Side-chain swaps in a nanobody against an Anaerobacillus iron-sulfur cluster biosynthesis family protein

The starting design is a 116-residue nanobody modelled against an iron-sulfur cluster biosynthesis family protein from Anaerobacillus. Its CDR1 and CDR3 loops meet a loop of the target, while CDR2 and nearby framework residues rest against a helix. Every structure and binding outcome described here is computed rather than measured.

Target sequence: MQITFSIDAQNYLNGLINKDEIFVLFYDTEDCGCAVNGIPLLNIELESSKGDLVKIDTNAFELYMFKKDMIFFDDDMRIHYENNQLRLSSDFQIYTPNLAVRRMERH

Starting nanobody: EVQLVESGGGLVQAGGSLRLSCAASGSLDNIRNMGWYRQAPGKQRVVVASIDSGGITDYSNSVKGRFTISRDNAKNTVYLQMNSLKPEDTAVYYCWLFKRSGVTYWGQGTQVTVSS

In silico complex, binder last:
Amino acid sequence: MQITFSIDAQNYLNGLINKDEIFVLFYDTEDCGCAVNGIPLLNIELESSKGDLVKIDTNAFELYMFKKDMIFFDDDMRIHYENNQLRLSSDFQIYTPNLAVRRMERH
Amino acid sequence: EVQLVESGGGLVQAGGSLRLSCAASGSLDNIRNMGWYRQAPGKQRVVVASIDSGGITDYSNSVKGRFTISRDNAKNTVYLQMNSLKPEDTAVYYCWLFKRSGVTYWGQGTQVTVSS
């Protein structure tokens, strides 16, 4: 599994992330436990939070995922930045035209 | 370890051209990307161009169509051809190298000054 960031996405995210921080891509599912209506988002976390998360190959940034979330995503993904928004996609689908970036407490 | 040495900077009038070179040496295994940042005084570094191990290039919108990145694998050298230069292109230009491990290297930079 790999994620490729466009240069404009890198420049946008470099303005948000600090040196001791990492990205976590996770799939936020609703109460029903069904995966169909989940929402992907990009969380900024401290490097110390990486624990047993899975490291993802990327062209920039340290990025991690929960192993349980990997089943919702294709093997090759892209994050682009256009019109002041991040877009997460693969060759097969657009996961969201507006990938949210948060600093949510999850631990 | 990796060392990167930039050259080719200088003073040029608006509308002119420059070609930057970045010679890489040292441990050159597992390279994911190489490219160029620039930093103007008092501003954040901005990525302007990249070339991956397979030769795929990308550019920031601010330089697309004016700048061209290329690589000479025999010389382990990356070039940035800068055409139609504008005063806003004035910056220190840094070559960078990103390994699959997540480690980034960059050089000391080369000054580019574009006079109006």
């Amino acid at each position: 599994m790999q994620i490729t960031f466009s240069i404009d996405a890198q420049n946008y995210l470099n303005g948000l992330i600090n040196k001791d921080e990492i990205f976590v891509l996770f799939y936020d599912t609703e109460d029903c436990g069904c995966a169909v209506n989940g929402i992907p988002l990009l969380n900024i976390e401290l490097e110390s939070s990486k624990g047993d998360l899975v490291k993802i190959d990327t062209n920039a940034f340290e990025l991690y995922m929960f192993k349980k979330d990997m089943i919702f995503f294709d093997d090759d993904m892209r994050i682009h930045y256009e019109n002041n928004q991040l877009r997460l996609s693969s060759d097969f689908q657009i996961y969201t035209p507006n990938l949210a970036v948060r600093r949510m407490e999850r631990h | 370890e990796v060392q990167l040495v930039e050259s080719g900077g200088g003073l040029v009038q608006a509308g002119g051209s420059l070609r930057l070179s970045c010679a890489a040496s040292g441990s050159l295994d597992n390279i994911r990307n190489m490219g160029w940042y620039r930093q103007a005084p008092g501003k954040q570094r901005v990525v302007v161009a990249s070339i991956d191990s397979g030769g795929i290039t990308d550019y920031s919108n601010s330089v697309k169509g004016r700048f061209t990145i290329s690589r000479d694998n025999a010389k382990n050298t990356v070039y940035l051809q800068m055409n139609s230069l504008k005063p806003e292109d004035t910056a220190v230009y840094y070559c960078w190298l990103f390994k699959r491990s997540g480690v980034t290297y960059w050089g000391q930079g080369t000054q580019v000054t574009v006079s109006s």

Residues are numbered sequentially along each chain, not by an antibody convention. Binder R32, N33, F98, R100 and S101 line the target loop from K55 to A60. Binder V47, D58 and N61 meet target helix residues I7, N11 and D8. Each variant is built on and compared with the template, the best design so far.

(1) S50D changes a CDR2 serine that grazes target I7, and F98R replaces a CDR3 ring lying against target N59 and A60. The variant ranks better and becomes the template. Binder D50 contacts I7 and hydrogen-bonds to N59. Binder R98 keeps the ring's contacts, adds hydrogen bonds to target T58 and the F61 backbone, and forms a salt bridge with E62. Both swaps add polar partners, so either or both may be responsible.

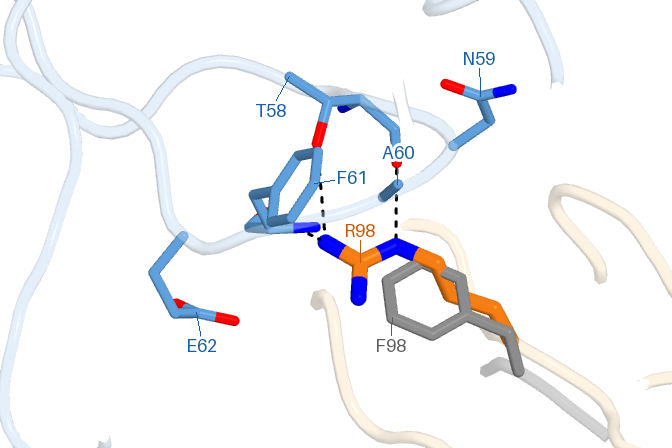
F98R beside target T58, N59, A60, F61 and E62, with the old side chain gray, the new one orange and target residues blue. Throughout, dashed lines are the polar contacts of just the one model drawn; the text counts only contacts that most of the models share.

(2) N33D puts a charge on a CDR1 residue that touches target N59 and hydrogen-bonds to its backbone. Predicted binding is far weaker, and no reliable pose emerges. Aspartate lacks the amide hydrogen-bond donor, and its charge may suit this acidic loop poorly.

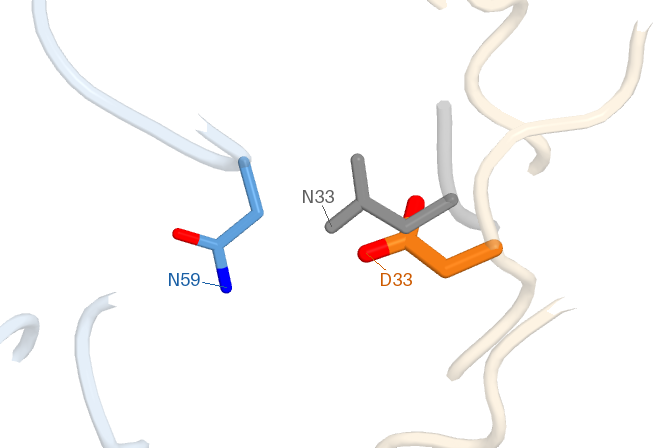
N33D beside target N59.

(3) R32D reverses a charge in CDR1. The arginine forms a salt bridge with target D57, hydrogen-bonds to T4 and the I3 backbone, and lies along T58 and N59. This variant ranks far worse and cannot be placed with confidence. A short acid probably cannot span these partners and may be repelled by D57.

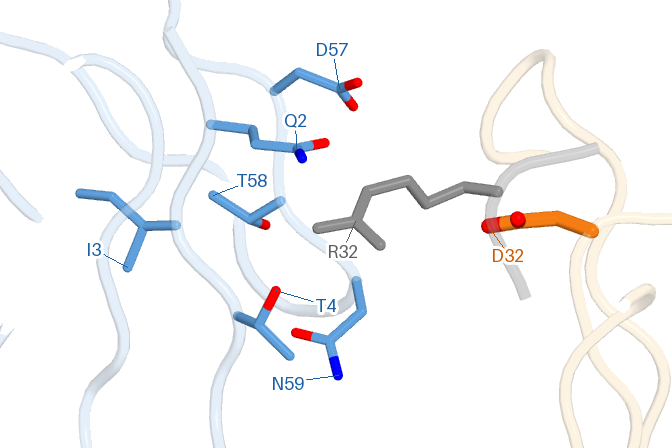
R32D with target Q2, I3, T4, D57, T58 and N59.

(4) R98V removes the arginine linking target T58, F61 and E62, while S101G trims a CDR3 residue whose backbone bonds to target K55. The pair is predicted to destabilize the complex greatly. Binder G101 keeps its backbone bond, but V98 touches only N59. The lost polar network at 98 is the likelier cause, though the swaps are not separated.

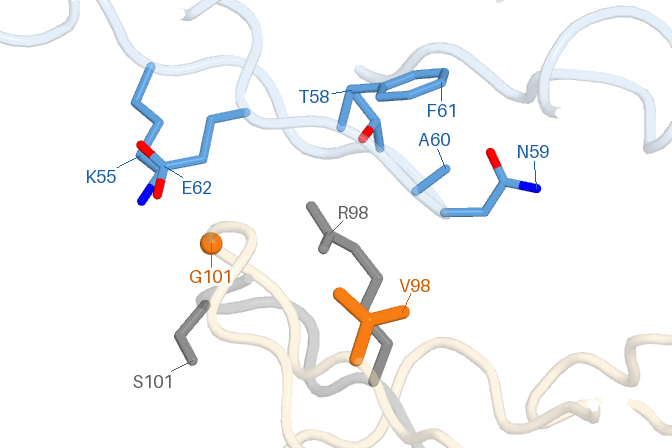
R98V and S101G with target K55 and T58 through E62.

(5) R32H, R98K and R100F replace the binder arginines that form salt bridges with the target, R32 and R100 with D57 and R98 with E62. The result ranks far worse, with no dependable binding geometry. Losing so much positive charge opposite an acidic loop is a plausible cause, but no single swap can be blamed.

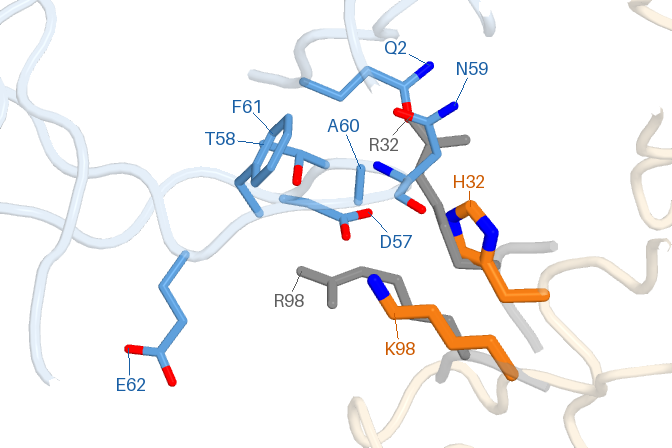
R98K and R32H with target Q2 and D57 through E62.

(6) R32L replaces the arginine spanning target I3, T4 and D57, and D50H replaces the aspartate touching target I7 and N59. The variant is predicted to bind much worse. Binder H50 stays against I7 and hydrogen-bonds to Q10, but L32 only brushes T58 and N59, and binder R98 loses its bonds to T58. Leucine's inability to make arginine's polar contacts probably contributes.

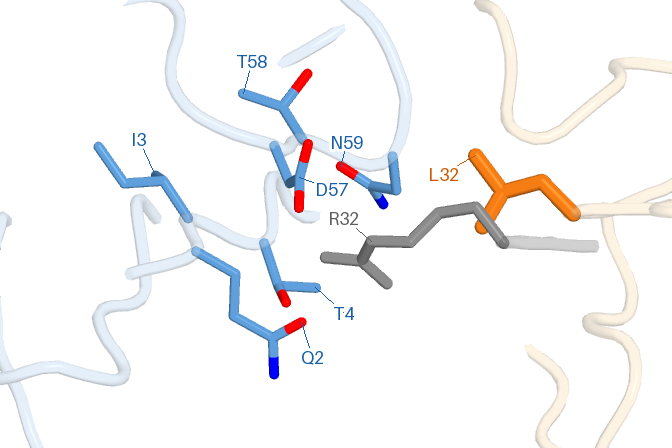
R32L with target Q2, I3, T4, D57, T58 and N59.

(7) R98Q substitutes a neutral amide for the arginine that bonds to target T58, F61 and E62. Predicted binding is much weaker, and the pose is uncertain. Glutamine can donate hydrogen bonds, but it apparently lacks the reach or charge needed here.

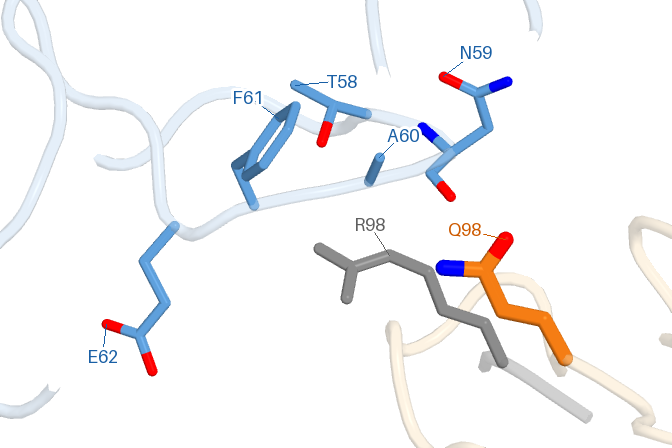
R98Q with target T58 through E62.

(8) D58W enlarges a CDR2 aspartate that rests on target I7 and hydrogen-bonds to its backbone. The swap is predicted to destabilize the complex severely, leaving no trustworthy pose. An indole cannot accept a hydrogen bond as a carboxylate does, and it may also crowd the helix.

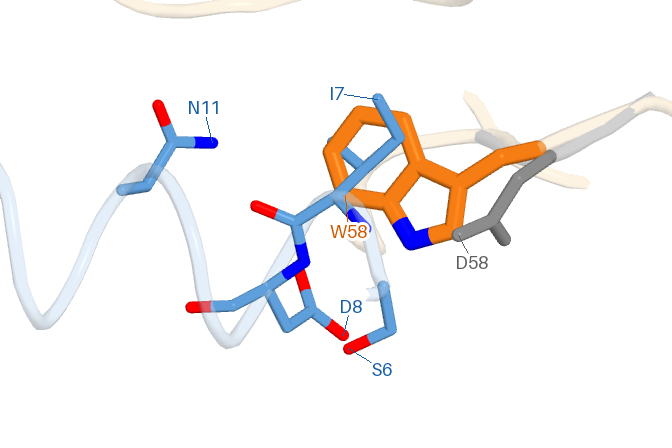
D58W, laid onto the template's pose, with target S6, I7, D8 and N11.

(9) D58K reverses the charge of the residue bonded to the target I7 backbone, and R98M removes the charge paired with target E62. Together they rank far worse, without a convincing placement. Each swap gives up a polar anchor, so either could account for the loss.

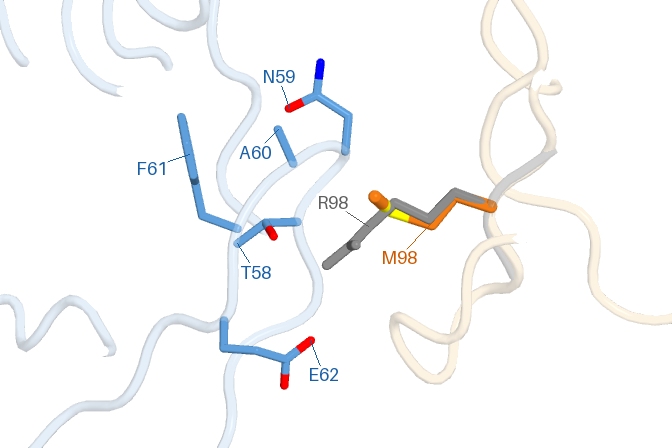
R98M, laid onto the template's pose, with target T58 through E62.

(10) R32N shortens and neutralizes the side chain that reaches target I3, T4 and D57. This variant is predicted to bind worse. Binder N32 makes only glancing contact with T58 and N59, and binder R100 also loses its salt bridge to D57. The penalty is smaller than for aspartate, consistent with lost contacts but no added repulsion.

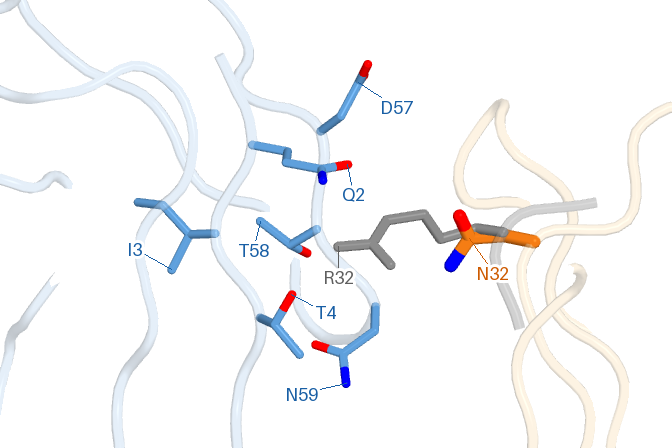
R32N with target Q2, I3, T4, D57, T58 and N59.

(11) N33V replaces the asparagine bonded to the target N59 backbone, Y59F removes a hydroxyl from a CDR2 residue grazing target I7, and S101G trims the serine whose backbone bonds to target K55. Predicted binding is stronger, and all three swaps enter the template. Binder V33 still touches N59, while F59 remains marginal. Binder G101 adds a backbone bond to D57, and R32 gains contacts with Q2 and D57. Glycine may let CDR3 settle closer, but no swap is isolated. The hydrogen bond at 33 appears dispensable, which points to charge as the problem in N33D.

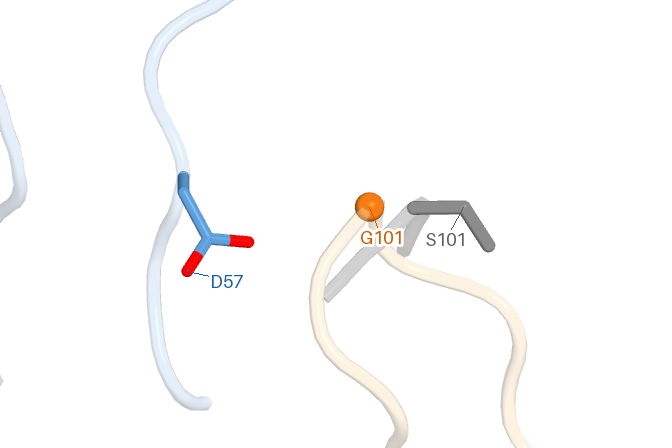
S101G beside target D57.

(12) D58L places a nonpolar side chain of similar size where aspartate touches target I7 and bonds to its backbone. It ranks far worse. Binder L58 still contacts I7, but the hydrogen bond is gone, and distant binder R32 loses its backbone bonds to I3 and D57. The aspartate may therefore help position the whole nanobody.

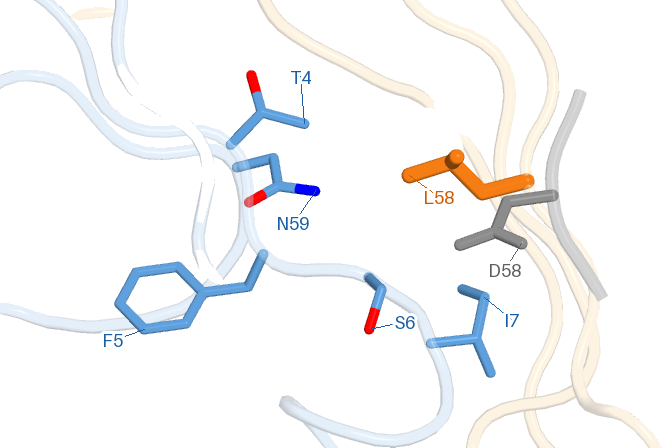
D58L with target T4, F5, S6, I7 and N59.

(13) R98K keeps the positive charge of an arginine now bonded to the target T58, A60 and F61 backbone and to E62. The swap is predicted to destabilize the complex. Binder K98 lies against N59 and A60 but makes neither the backbone bonds nor the salt bridge. Charge alone seems insufficient without arginine's broad guanidinium group.

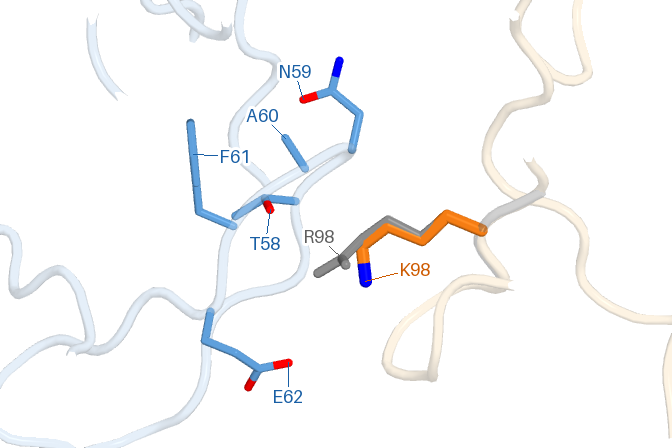
R98K with target T58 through E62.

(14) R98F restores the starting residue in place of the arginine that engages target T58 through E62. The variant is predicted to bind far worse, and its placement is unreliable. A ring cannot supply those polar bonds, which supports a real contribution from F98R in variant 1.

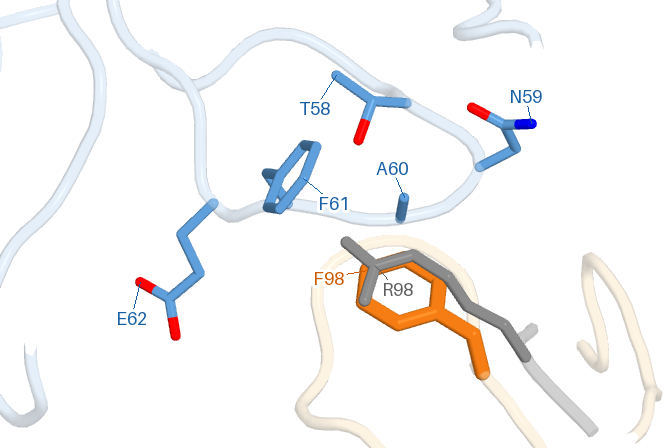
R98F with target T58 through E62.

(15) R100W replaces a CDR3 arginine that, in the current template, hydrogen-bonds to target Q2. This variant ranks better and is carried forward. Binder W100 lies against both Q2 and D57, while binder R32 now hydrogen-bonds to Q2. With R32 already pairing with D57, a broad ring may be more useful here than another charge.

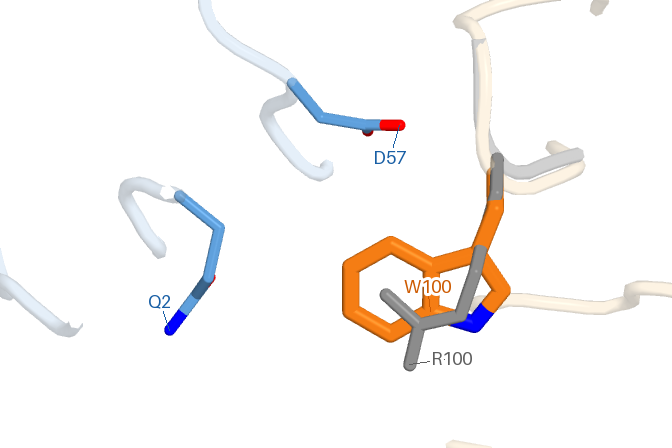
R100W with target Q2 and D57.

(16) G101K adds a long, charged side chain where the binder backbone bonds to target K55 and D57. Predicted binding is weaker. Binder K101 keeps the bond to D57 but loses the one to K55. The side chain may restrict the loop's shape or be repelled by the target lysine.

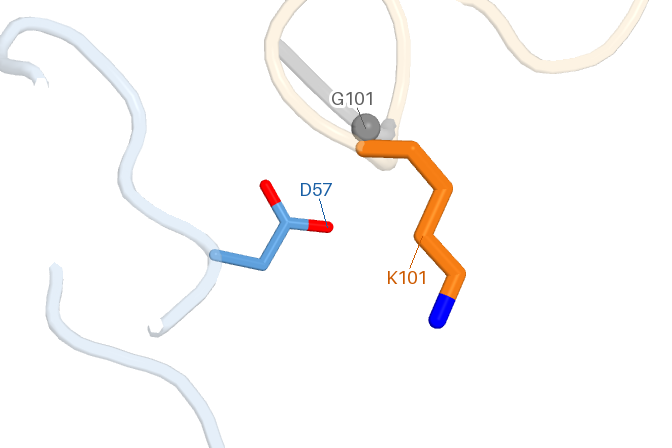
G101K beside target D57.

(17) R32Y replaces the arginine bonded to target Q2, I3, T4 and D57, D50G removes a side chain touching target I7, and G101Y enlarges the glycine bonded to target K55 and D57. The combination ranks far worse. Binder Y101 retains both backbone bonds, but G50 scarcely reaches I7, and Y32 only rests on T58 and N59. The missing bonds at 32 are a likely contributor, in line with earlier swaps there.

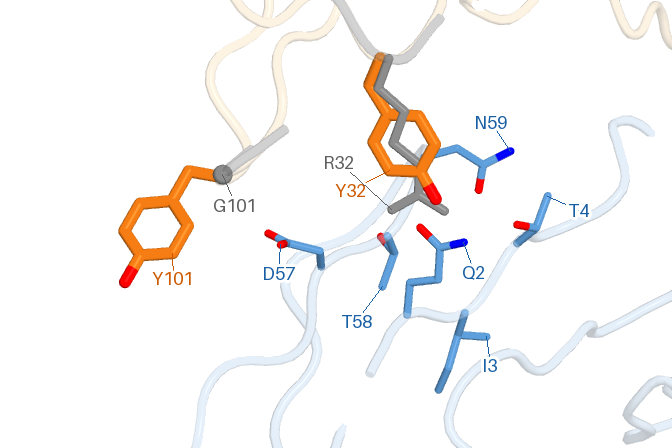
R32Y and G101Y with target Q2, I3, T4, D57, T58 and N59.

(18) D50Y, G101F and G102R enlarge binder residues that respectively touch target I7, bond to K55 and D57, and skim D57 and E62. Predicted binding is far weaker, and no pose is well supported. The added bulk may crowd the interface, but individual effects are unresolved.

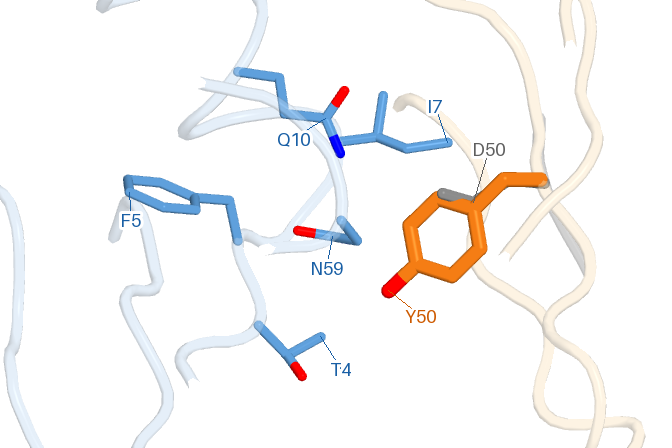
D50Y with target T4, F5, I7, Q10 and N59.

(19) V33G removes a side chain touching target N59, D58T alters the residue bonded to the target I7 backbone, and R98F replaces the partner of target E62. The variant is predicted to bind much worse and has no settled pose. R98F was very costly alone in variant 14, so little can be inferred about the other swaps.

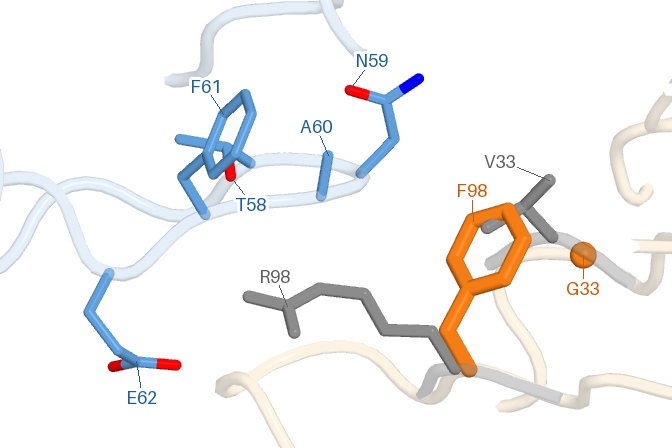
R98F and V33G, laid onto the template's pose, with target T58 through E62.

The best design overall is variant 15, which carries N33V, S50D, Y59F, F98R, R100W and S101G. It ranks far better than the start, and its interface is predicted with confidence.

Final nanobody: EVQLVESGGGLVQAGGSLRLSCAASGSLDNIRVMGWYRQAPGKQRVVVADIDSGGITDFSNSVKGRFTISRDNAKNTVYLQMNSLKPEDTAVYYCWLRKWGGVTYWGQGTQVTVSS

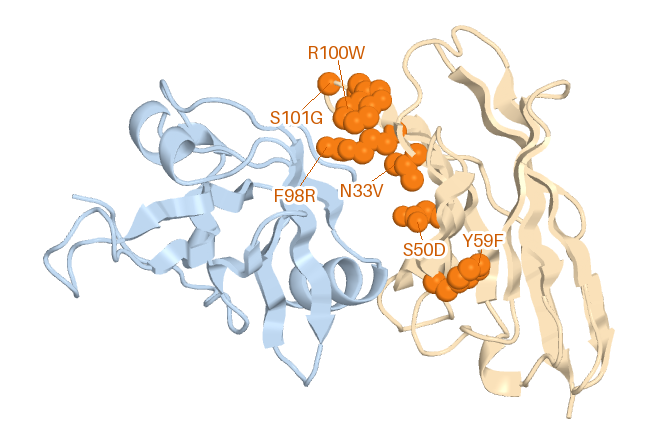
The final complex, with the target pale blue, the binder pale orange and side chains that differ from the start as orange spheres.

Against this target, the predictions favor two arginines and an aspartate as anchors. Binder R32 ties the target's Q2 to T4 strand to D57, binder R98 engages the loop backbone and E62, and binder D58 bonds to the backbone of helix residue I7. Every variant that replaces one of them ranks worse, even with lysine at 98.

Around these anchors, the predictions favor tryptophan at binder position 100 to cover target Q2 and D57, and a small, neutral residue at 33 against target N59. Glycine at 101 and aspartate at 50 are also favored, although both arrived alongside other swaps. Binder framework residues V47 and N61 hold the helix but remain untested. The changes to avoid are acids at binder 32 or 33, lysine at 101, and any exchange of the anchors' polar bonds for nonpolar contact.